Designing a nanobody against PtsN

The target is the PTS IIA-like nitrogen regulatory protein PtsN from Pseudomonadota.

Target sequence: MLLSDLLSLDRVLPNVRANSKKRLLELISEELVRNDESLNSREIFESLCARERLGSTGLGNGVAIPHGRISENATVQAIFVKLSKPLAFDAQDGKPVDLLFALVVPQNCSSDHLKLLSQVAEQFSDPQLLSQIRNSDEPAELLELLSGTQH

Starting nanobody, numbered sequentially along the chain: QVQLVESGGGLAKPGGSLRLSCVATGTLSSGKRNGWYRQAPGKDRELVAEIYATGNTNYADSVKGRFTISRDDAKNAVYLQMSDLKSEDTAVYYCNIRQIVVIDWPFETEDYWGQGTRVTVSS

A model of the two together, with the target as the first chain:
Amino acid sequence: MLLSDLLSLDRVLPNVRANSKKRLLELISEELVRNDESLNSREIFESLCARERLGSTGLGNGVAIPHGRISENATVQAIFVKLSKPLAFDAQDGKPVDLLFALVVPQNCSSDHLKLLSQVAEQFSDPQLLSQIRNSDEPAELLELLSGTQH
Amino acid sequence: QVQLVESGGGLAKPGGSLRLSCVATGTLSSGKRNGWYRQAPGKDRELVAEIYATGNTNYADSVKGRFTISRDDAKNAVYLQMSDLKSEDTAVYYCNIRQIVVIDWPFETEDYWGQGTRVTVSS
């Protein structure tokens, strides 16, 4: 699965600023519902925070993959965020985070969404991809990089 | 449980070619990173080539332009095409798979290693 299959252009945010983890998760939740009145930003925010409370979703190398669940009537929702300044995120390597791929899935989904999270994490382990992402502020270019087809 | 089996090693002359293969058995995620490492007698193991889940590759400077890593996900196989072999390429070559596993918490890195295949380059 390509990461870009989960994203639309309006879900690629290249210059976001947040002063805390909680505020960033709140902003992500608000953006996820911006164009979909059937989604509930408070539900998403509470789910992202509940997951984060179990342990940081900071993968390392400046990357985090916040994730949570939404109502069973929704589809998988994703958003990519590039921060203008790195944020402390309690990541496993102790480094601040500037790149986030957030994923929320319906509550009735199978454990196959853990495999999706693993695929996302594996793609973000590529230092060449991370470098290219960090060198671009254009949403269309970022979406193309996230496709996994660039050489 | 994942098991890796290397093959394709052997004796080659300087300037010759060999193709190493590594076949994985067991359950793997599709988004994995593969690597080839080598260890010459009396030296530390070093990375030779790697291919990321994205398809991007990276090579040690000493093999750049001579070695090519490739992957066939349908066969759970990774290959190292070695050309223009030099005596300095003599080593045991090891296949590695690294993957990130997301269970509820935490993120885990799993590494799998083969037993190695010997490559000897001599006249």
């Amino acid at each position: 699965m390509l990461l870009s299959d989960l994203l639309s252009l309006d879900r690629v945010l290249p210059n976001v600023r947040a002063n805390s983890k909680k505020r960033l998760l709140e902003l992500i939740s608000e953006e996820l519902v911006r164009n979909d009145e059937s989604l509930n930003s408070r539900e998403i925010f509470e789910s992202l925070c509940a997951r984060e409370r179990l342990g940081s979703t900071g993968l390392g190398n400046g990357v985090a993959i916040p994730h949570g669940r939404i109502s069973e009537n929704a589809t998988v929702q994703a958003i990519f965020v590039k921060l203008s300044k790195p944020l402390a995120f309690d990541a496993q390597d102790g480094k601040p985070v500037d790149l986030l791929f957030a994923l929320v899935v319906p509550q009735n989904c199978s454990s196959d969404h853990l495999k999706l999270l693993s695929q996302v994490a594996e793609q973000f382990s590529d230092p060449q991809l991370l470098s290219q992402i960090r060198n671009s502020d254009e949403p269309a270019e970022l979406l193309e990089l996230l496709s996994g087809t660039q050489h | 449980q994942v098991q890796l089996v290397e093959s394709g090693g052997g004796l080659a002359k300087p300037g010759g070619s060999l193709r190493l293969s590594c076949v994985a058995t067991g359950t793997l995620s599709s988004g994995k990173r593969n690597g080839w490492y080598r260890q010459a007698p009396g030296k530390d193991r070093e990375l030779v080539a790697e291919i990321y889940a994205t398809g991007n590759t990276n090579y040690a400077d000493s093999v750049k332009g001579r070695f090519t890593i490739s992957r066939d996900d349908a066969k759970n196989a990774v290959y190292l095409q070695m050309s223009d072999l030099k005596s300095e390429d003599t080593a045991v070559y090891y296949c590695n798979i690294r993957q990130i596993v997301v269970i509820d918490w935490p993120f885990e890195t799993e590494d799998y290693w083969g037993q190695g295949t010997r490559v000897t380059v001599s006249s």

All structures and binding outcomes here are computed predictions, not measurements.

With Thr54 to Asn, Val101 to Met and Trp105 to Tyr, does the nanobody hold the target as well as before? No, it is predicted to hold less well, so the start remains the parent sequence, on which changes are made. Binder positions 54 and 56 lose their hydrogen bonds to target Asp126, and Tyr105 no longer reaches target Arg51 or Ser56. New bonds from Asn54 to target Gln123 and Thr149 apparently do not compensate.

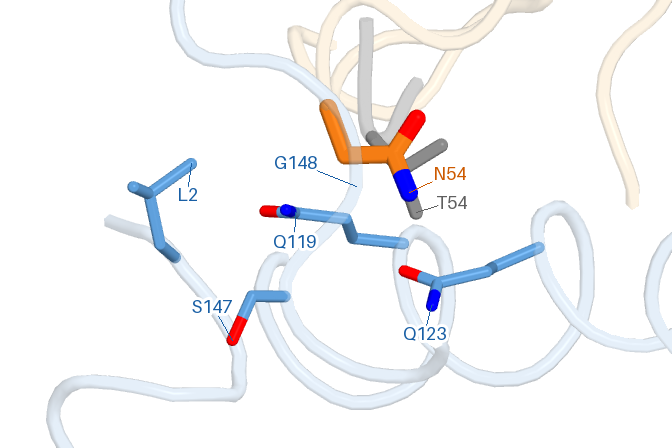
Thr54 to Asn near target Gln119 and Gln123, with the old binder overlaid on the new pose, the old side chain gray, the new orange and target residues blue. The close-ups each come from a single predicted structure, whose polar contacts are dashed; the text counts only contacts that most of the models share.

If Ser30 to Ala and Phe107 to Gly go into the binder, is the complex more or less stable? Less stable, in the model. Position 30 only grazes target Gln119 either way, while glycine gives up the ring's packing against target Leu59 and Ile65. That lost hydrophobic contact is the likelier cause.

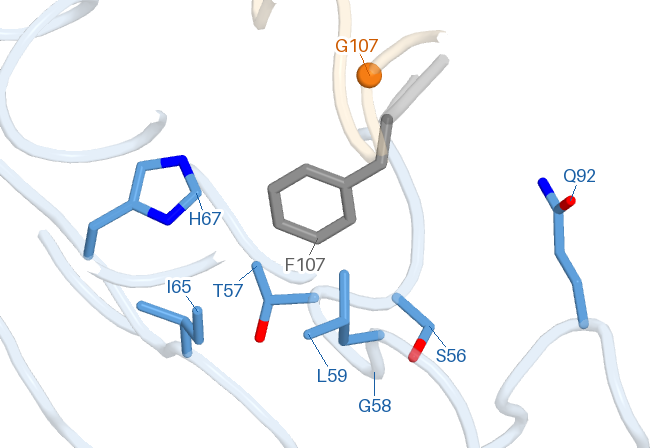
Phe107 to Gly, with target Leu59, Ile65 and His67.

Does a design with Ser30 to Glu and Asn56 to Gly gain or lose affinity? It loses predicted affinity. No reliable pose emerges, but glycine removes the amide that, in the parent sequence, hydrogen-bonds to target Asp126 and rests against target Gln128.

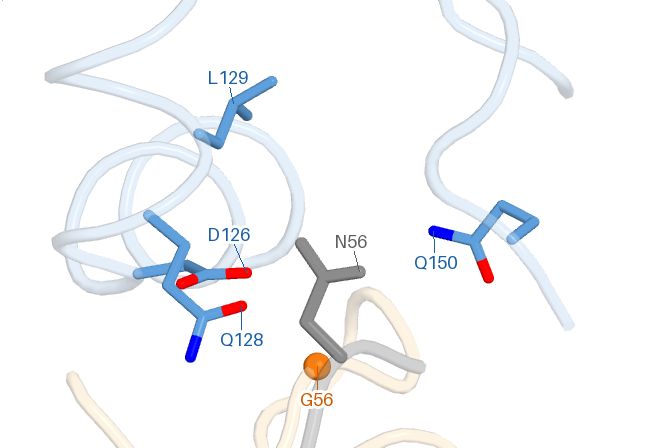
Asn56 to Gly, beside target Asp126 and Gln128.

Does Asn56 to Ser alone preserve the binder's grip? No, the predicted grip is far weaker. The model cannot place this binder with confidence. Serine can form hydrogen bonds but is shorter than asparagine, which suggests that reach and geometry matter beside target Asp126.

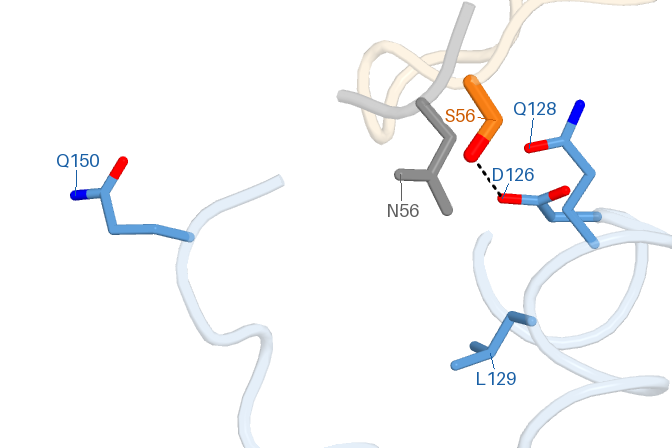
Asn56 to Ser, beside target Asp126 and Gln128.

Would Ile100 to Tyr with Phe107 to Leu make the complex more or less stable? It is predicted to be about equally stable, and neither change is kept. Tyr100 retains the contacts with target Ala121 and Glu122 and adds target Leu59, while Leu107 lets go of target Ile65.

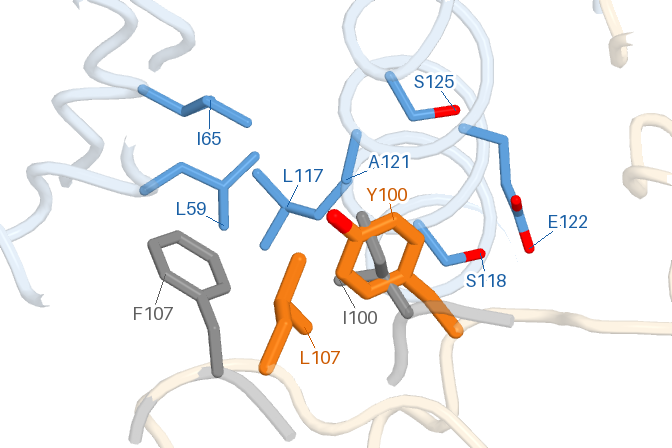
Ile100 to Tyr and Phe107 to Leu, with target Leu59, Ile65, Ala121 and Glu122.

Does Phe107 to Leu by itself gain or lose affinity? Neither, by prediction, so the parent sequence stands. Leucine misses target Ile65 but still covers target Leu59, so a smaller hydrophobic group seems adequate. Elsewhere, binder Arg98 gains a hydrogen bond to target Ser125.

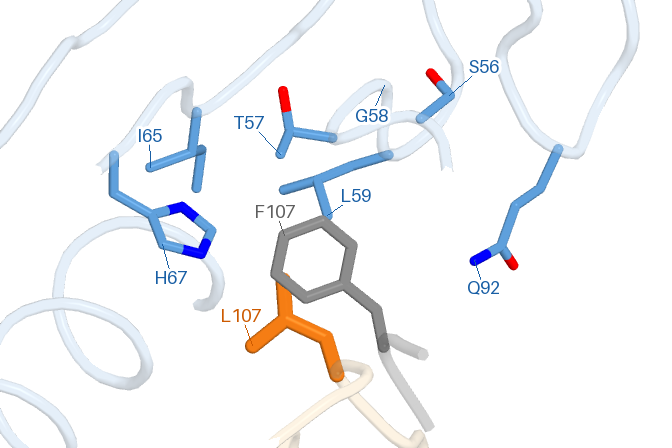
Phe107 to Leu, with target Leu59 and Ile65.

With Thr54 to His, Asn56 to Lys and Val102 to Arg, does the binder hold on as well? No, it is expected to hold far less well, and its pose is uncertain. The changes replace the side chains that bond to target Asp126 and put a long, charged group where valine lies against target Leu117 and Ser118. Any of them could be responsible.

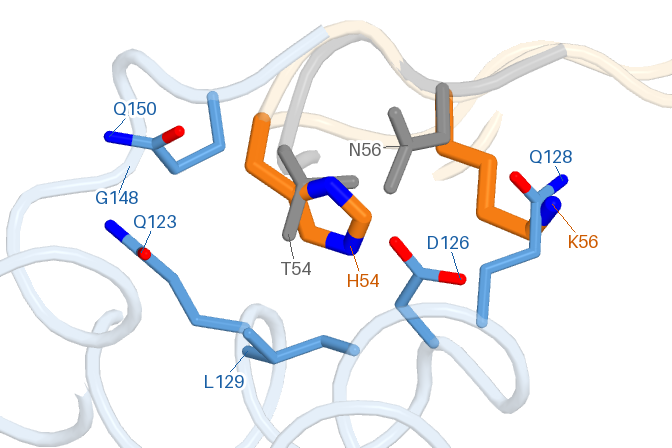
Thr54 to His and Asn56 to Lys, overlaid on the parent's pose near target Gln123, Asp126 and Gln128.

If Gly31 to Arg, Asn56 to Leu and Ile100 to His go in, what happens to the complex's stability? Its computed stability falls sharply, leaving no dependable pose. Leucine cannot reproduce asparagine's hydrogen bond to target Asp126, and histidine is a more polar partner for target Ala121, though these effects cannot be separated.

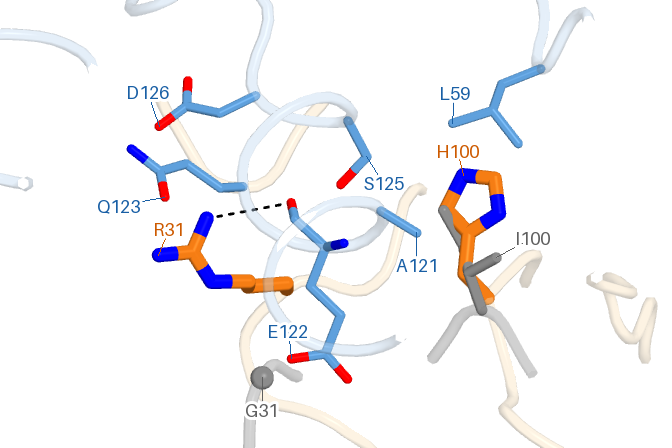
Ile100 to His and Gly31 to Arg, with target Ala121 and Glu122.

Do Gly31 to Gln and Lys32 to Arg raise or lower affinity? They lower predicted affinity greatly. Both original residues merely brush target Glu122 and the new pose is unresolved, so contacts do not explain this. Perhaps the loop needs glycine's backbone freedom.

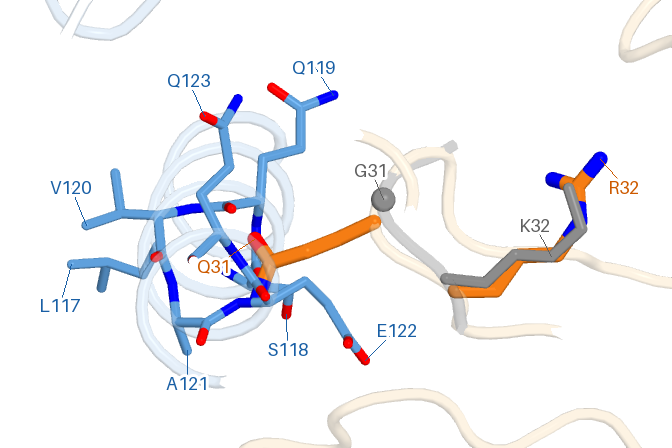
Gly31 to Gln and Lys32 to Arg, overlaid on the parent's pose near target Gln119 and Glu122.

Does the binder hold as firmly after Phe107 to His? No, its modelled hold is weaker. Histidine keeps target Leu59 and loses target Ile65, just as leucine does without penalty. The difference may therefore be polarity, since histidine's ring is less suited to a greasy patch.

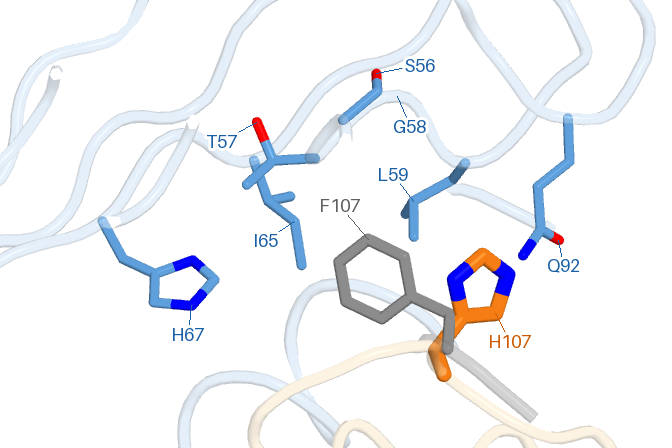
Phe107 to His, with target Leu59, Ile65 and His67.

Would Ala53 to Lys and Val101 to Ser leave the complex more or less stable? Far less stable, the prediction says, with no settled pose. In the parent sequence, Ala53 sits against target Glu122 and Val101 hardly meets the target. Lysine may be too bulky despite its complementary charge, or serine may loosen the CDR3 loop.

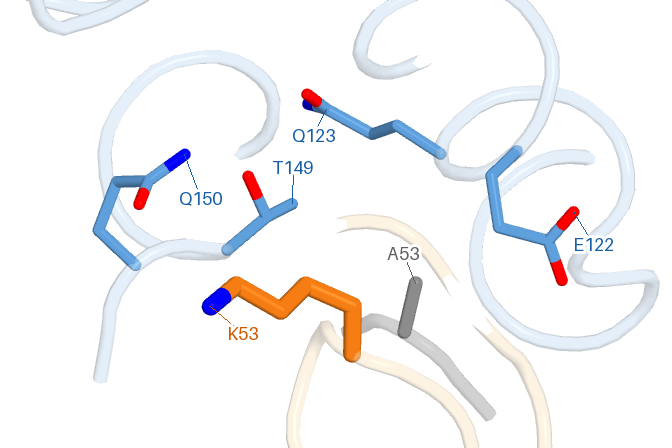
Ala53 to Lys, near target Glu122 and Gln123.

Is affinity gained or lost with Tyr52 to Asn, Asn56 to His and Asp104 to Arg? Much of the predicted affinity is lost. There is no trustworthy pose to inspect, but the design removes the ring lying on target Asp126 and Pro127, replaces the sensitive binder Asn56 and brings a positive charge near target Arg51.

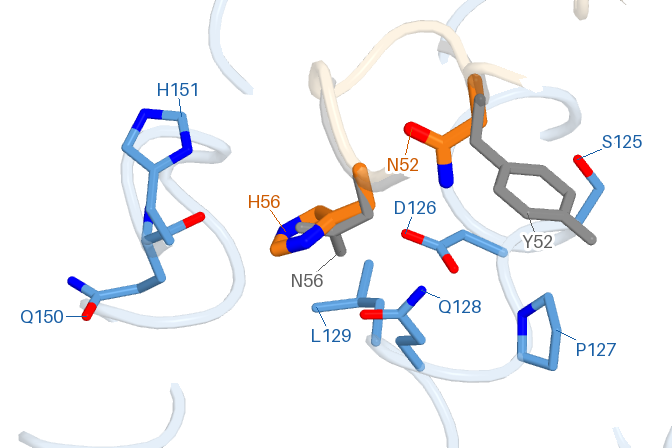
Asn56 to His and Tyr52 to Asn, overlaid on the parent's pose near target Asp126, Pro127 and Gln128.

With Tyr52 to Trp and Val102 to Ala, is the grip as good as before? No, it is predicted to be far poorer, and the binder's placement is unclear. Tryptophan may crowd target Asp126 and Pro127, while alanine offers target Leu117 less surface than valine does.

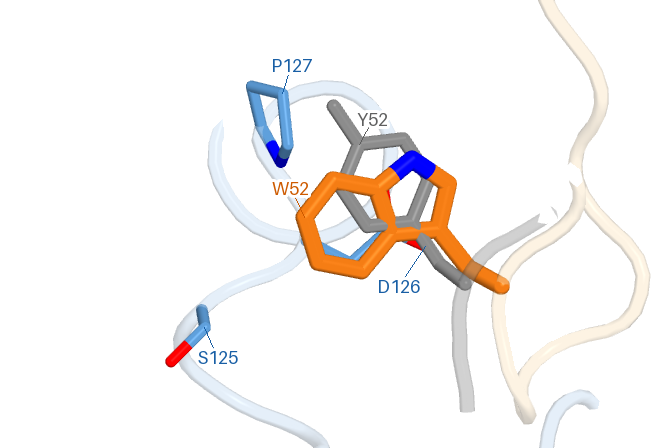
Tyr52 to Trp, with target Ser125, Asp126 and Pro127.

If Arg98 to Leu goes in, is the complex more or less stable? Far less stable in the model, which finds no convincing pose. Arg98 only skims target Glu122 in the parent sequence, so direct contacts do not explain the loss. It may support the shape of CDR3 or complement nearby acidic target residues.

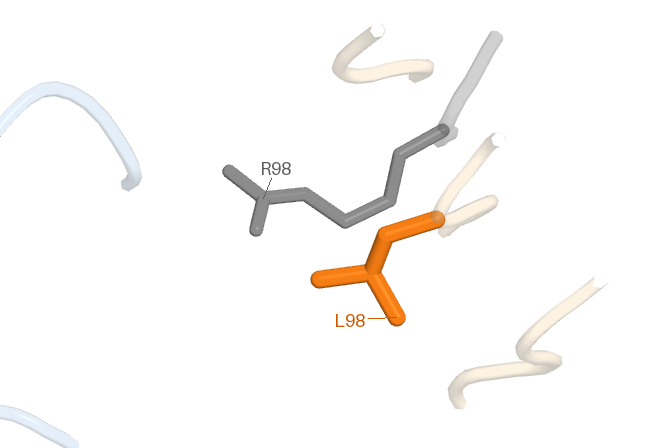
Arg98 to Leu, with no target residue close enough to draw.

Does Trp105 to Phe gain or lose affinity? It gains predicted affinity, and this design becomes the parent sequence. Tryptophan lies against target Arg51, Gly55 and Ser56, whereas phenylalanine meets target Leu54 and Gly55. A compact, nonpolar ring may fit this surface better.

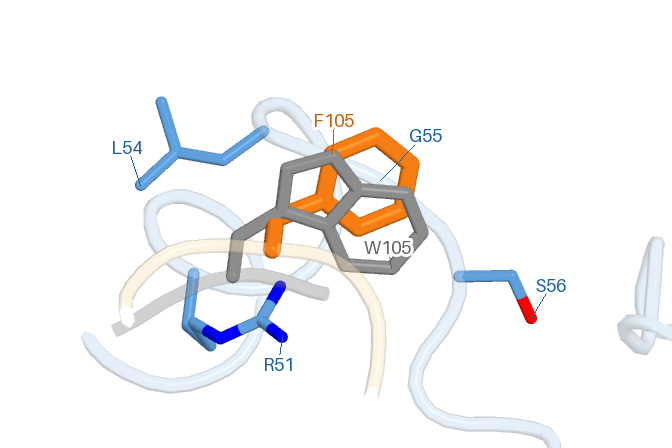
Trp105 to Phe, with target Arg51, Leu54, Gly55 and Ser56.

After Ala53 to Gly, Ile100 to Tyr and Pro106 to Ile, does the binder still hold as well? Yes, it is predicted to hold even better, and all three changes carry forward. Gly53 gives up contact with target Glu122. Tyr100 loses a backbone bond to that residue but adds packing against target Ser118, and the backbone of binder Phe105 now hydrogen-bonds to target Arg51 and His67. Removing proline may let the loop resettle, though no change is tested alone.

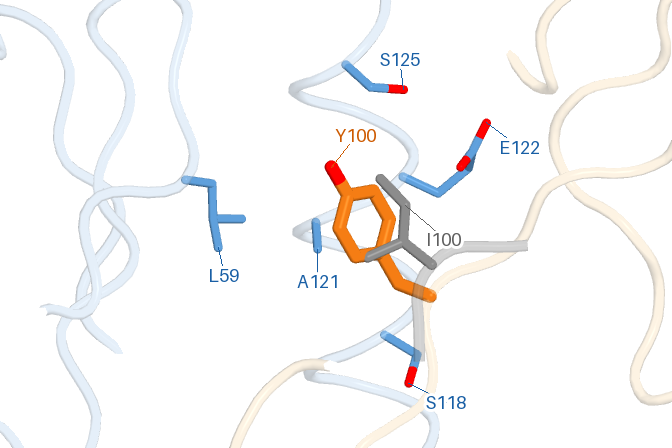
Ile100 to Tyr, with target Ser118, Ala121 and Glu122.

Would Lys32 to Arg and Tyr100 to Met make the complex more or less stable? More stable, by prediction, and both join the parent sequence. Met100 keeps tyrosine's packing partners, its backbone bond shifts from target Ser118 to Glu122, and binder Val102 gains contact with target Ser118. Flexible methionine may fit this helix well, but Arg32 could contribute despite scarcely touching the target.

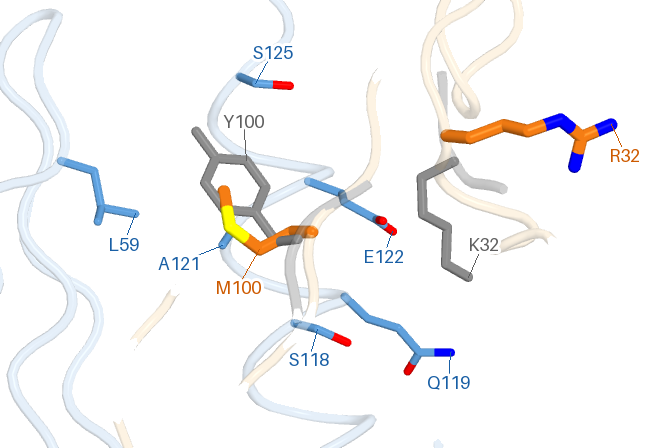
Tyr100 to Met and Lys32 to Arg, with target Ser118, Ala121 and Glu122.

Do Tyr52 to Leu and Thr57 to Ser raise or lower affinity? Predicted affinity drops steeply, and neither is kept. Leu52 still touches target Asp126 but loses target Ser125 and Pro127, while position 57 loses its backbone bond to target Gln128. Binder Asn56 gains a hydrogen bond there but sheds its packing, suggesting that CDR2 sits less snugly.

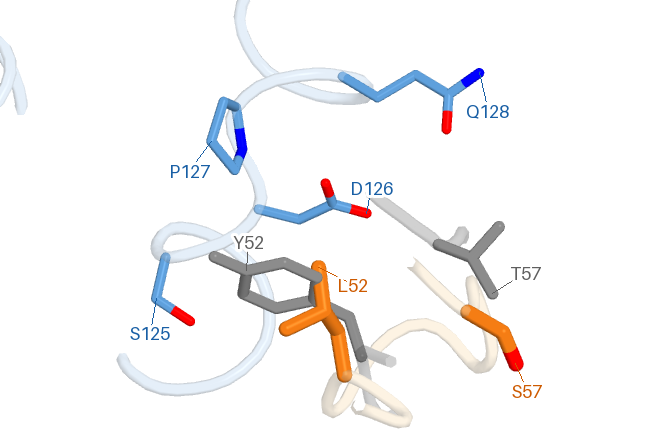
Tyr52 to Leu and Thr57 to Ser, with target Ser125, Asp126, Pro127 and Gln128.

The best design carries Lys32 to Arg, Ala53 to Gly, Ile100 to Met, Trp105 to Phe and Pro106 to Ile. It is predicted to bind far better than the start, with a confidently modelled interface.

Final sequence: QVQLVESGGGLAKPGGSLRLSCVATGTLSSGRRNGWYRQAPGKDRELVAEIYGTGNTNYADSVKGRFTISRDDAKNAVYLQMSDLKSEDTAVYYCNIRQMVVIDFIFETEDYWGQGTRVTVSS

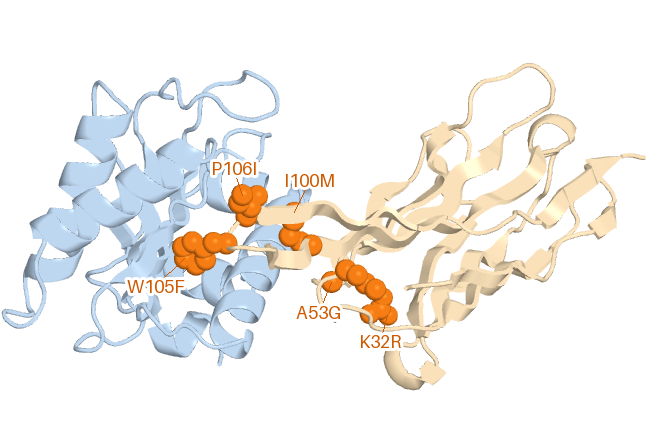
The final complex, with the target pale blue, the binder pale orange and side chains that differ from the start as orange spheres.

Against PtsN, the predictions favor a precise polar fit from CDR2. Binder Thr54 and Asn56 hydrogen-bond to target Asp126, the backbone of Thr57 bonds to target Gln128, and Tyr52 covers target Ser125 through Pro127. In CDR1, binder Ser29 adds a hydrogen bond to target Glu122.

From CDR3, they favor hydrophobic side chains. Binder Met100 and Val102 lie along the target helix from Leu114 to Glu122. Phe105 ends up among target Arg51, His67, Gly68, Arg69, Val105, Leu114 and Leu117, secured by backbone bonds. Binder position 107 suits phenylalanine, or leucine in the starting design, against target Leu59.

The predictions argue against serine at binder position 56, leucine at 98 and histidine, or probably glycine, at 107. Every design that replaces binder Gly31, Tyr52 or Asn56 fares worse, although only Asn56 is tested alone. Arg98 shows that even a residue with little direct contact can be worth keeping.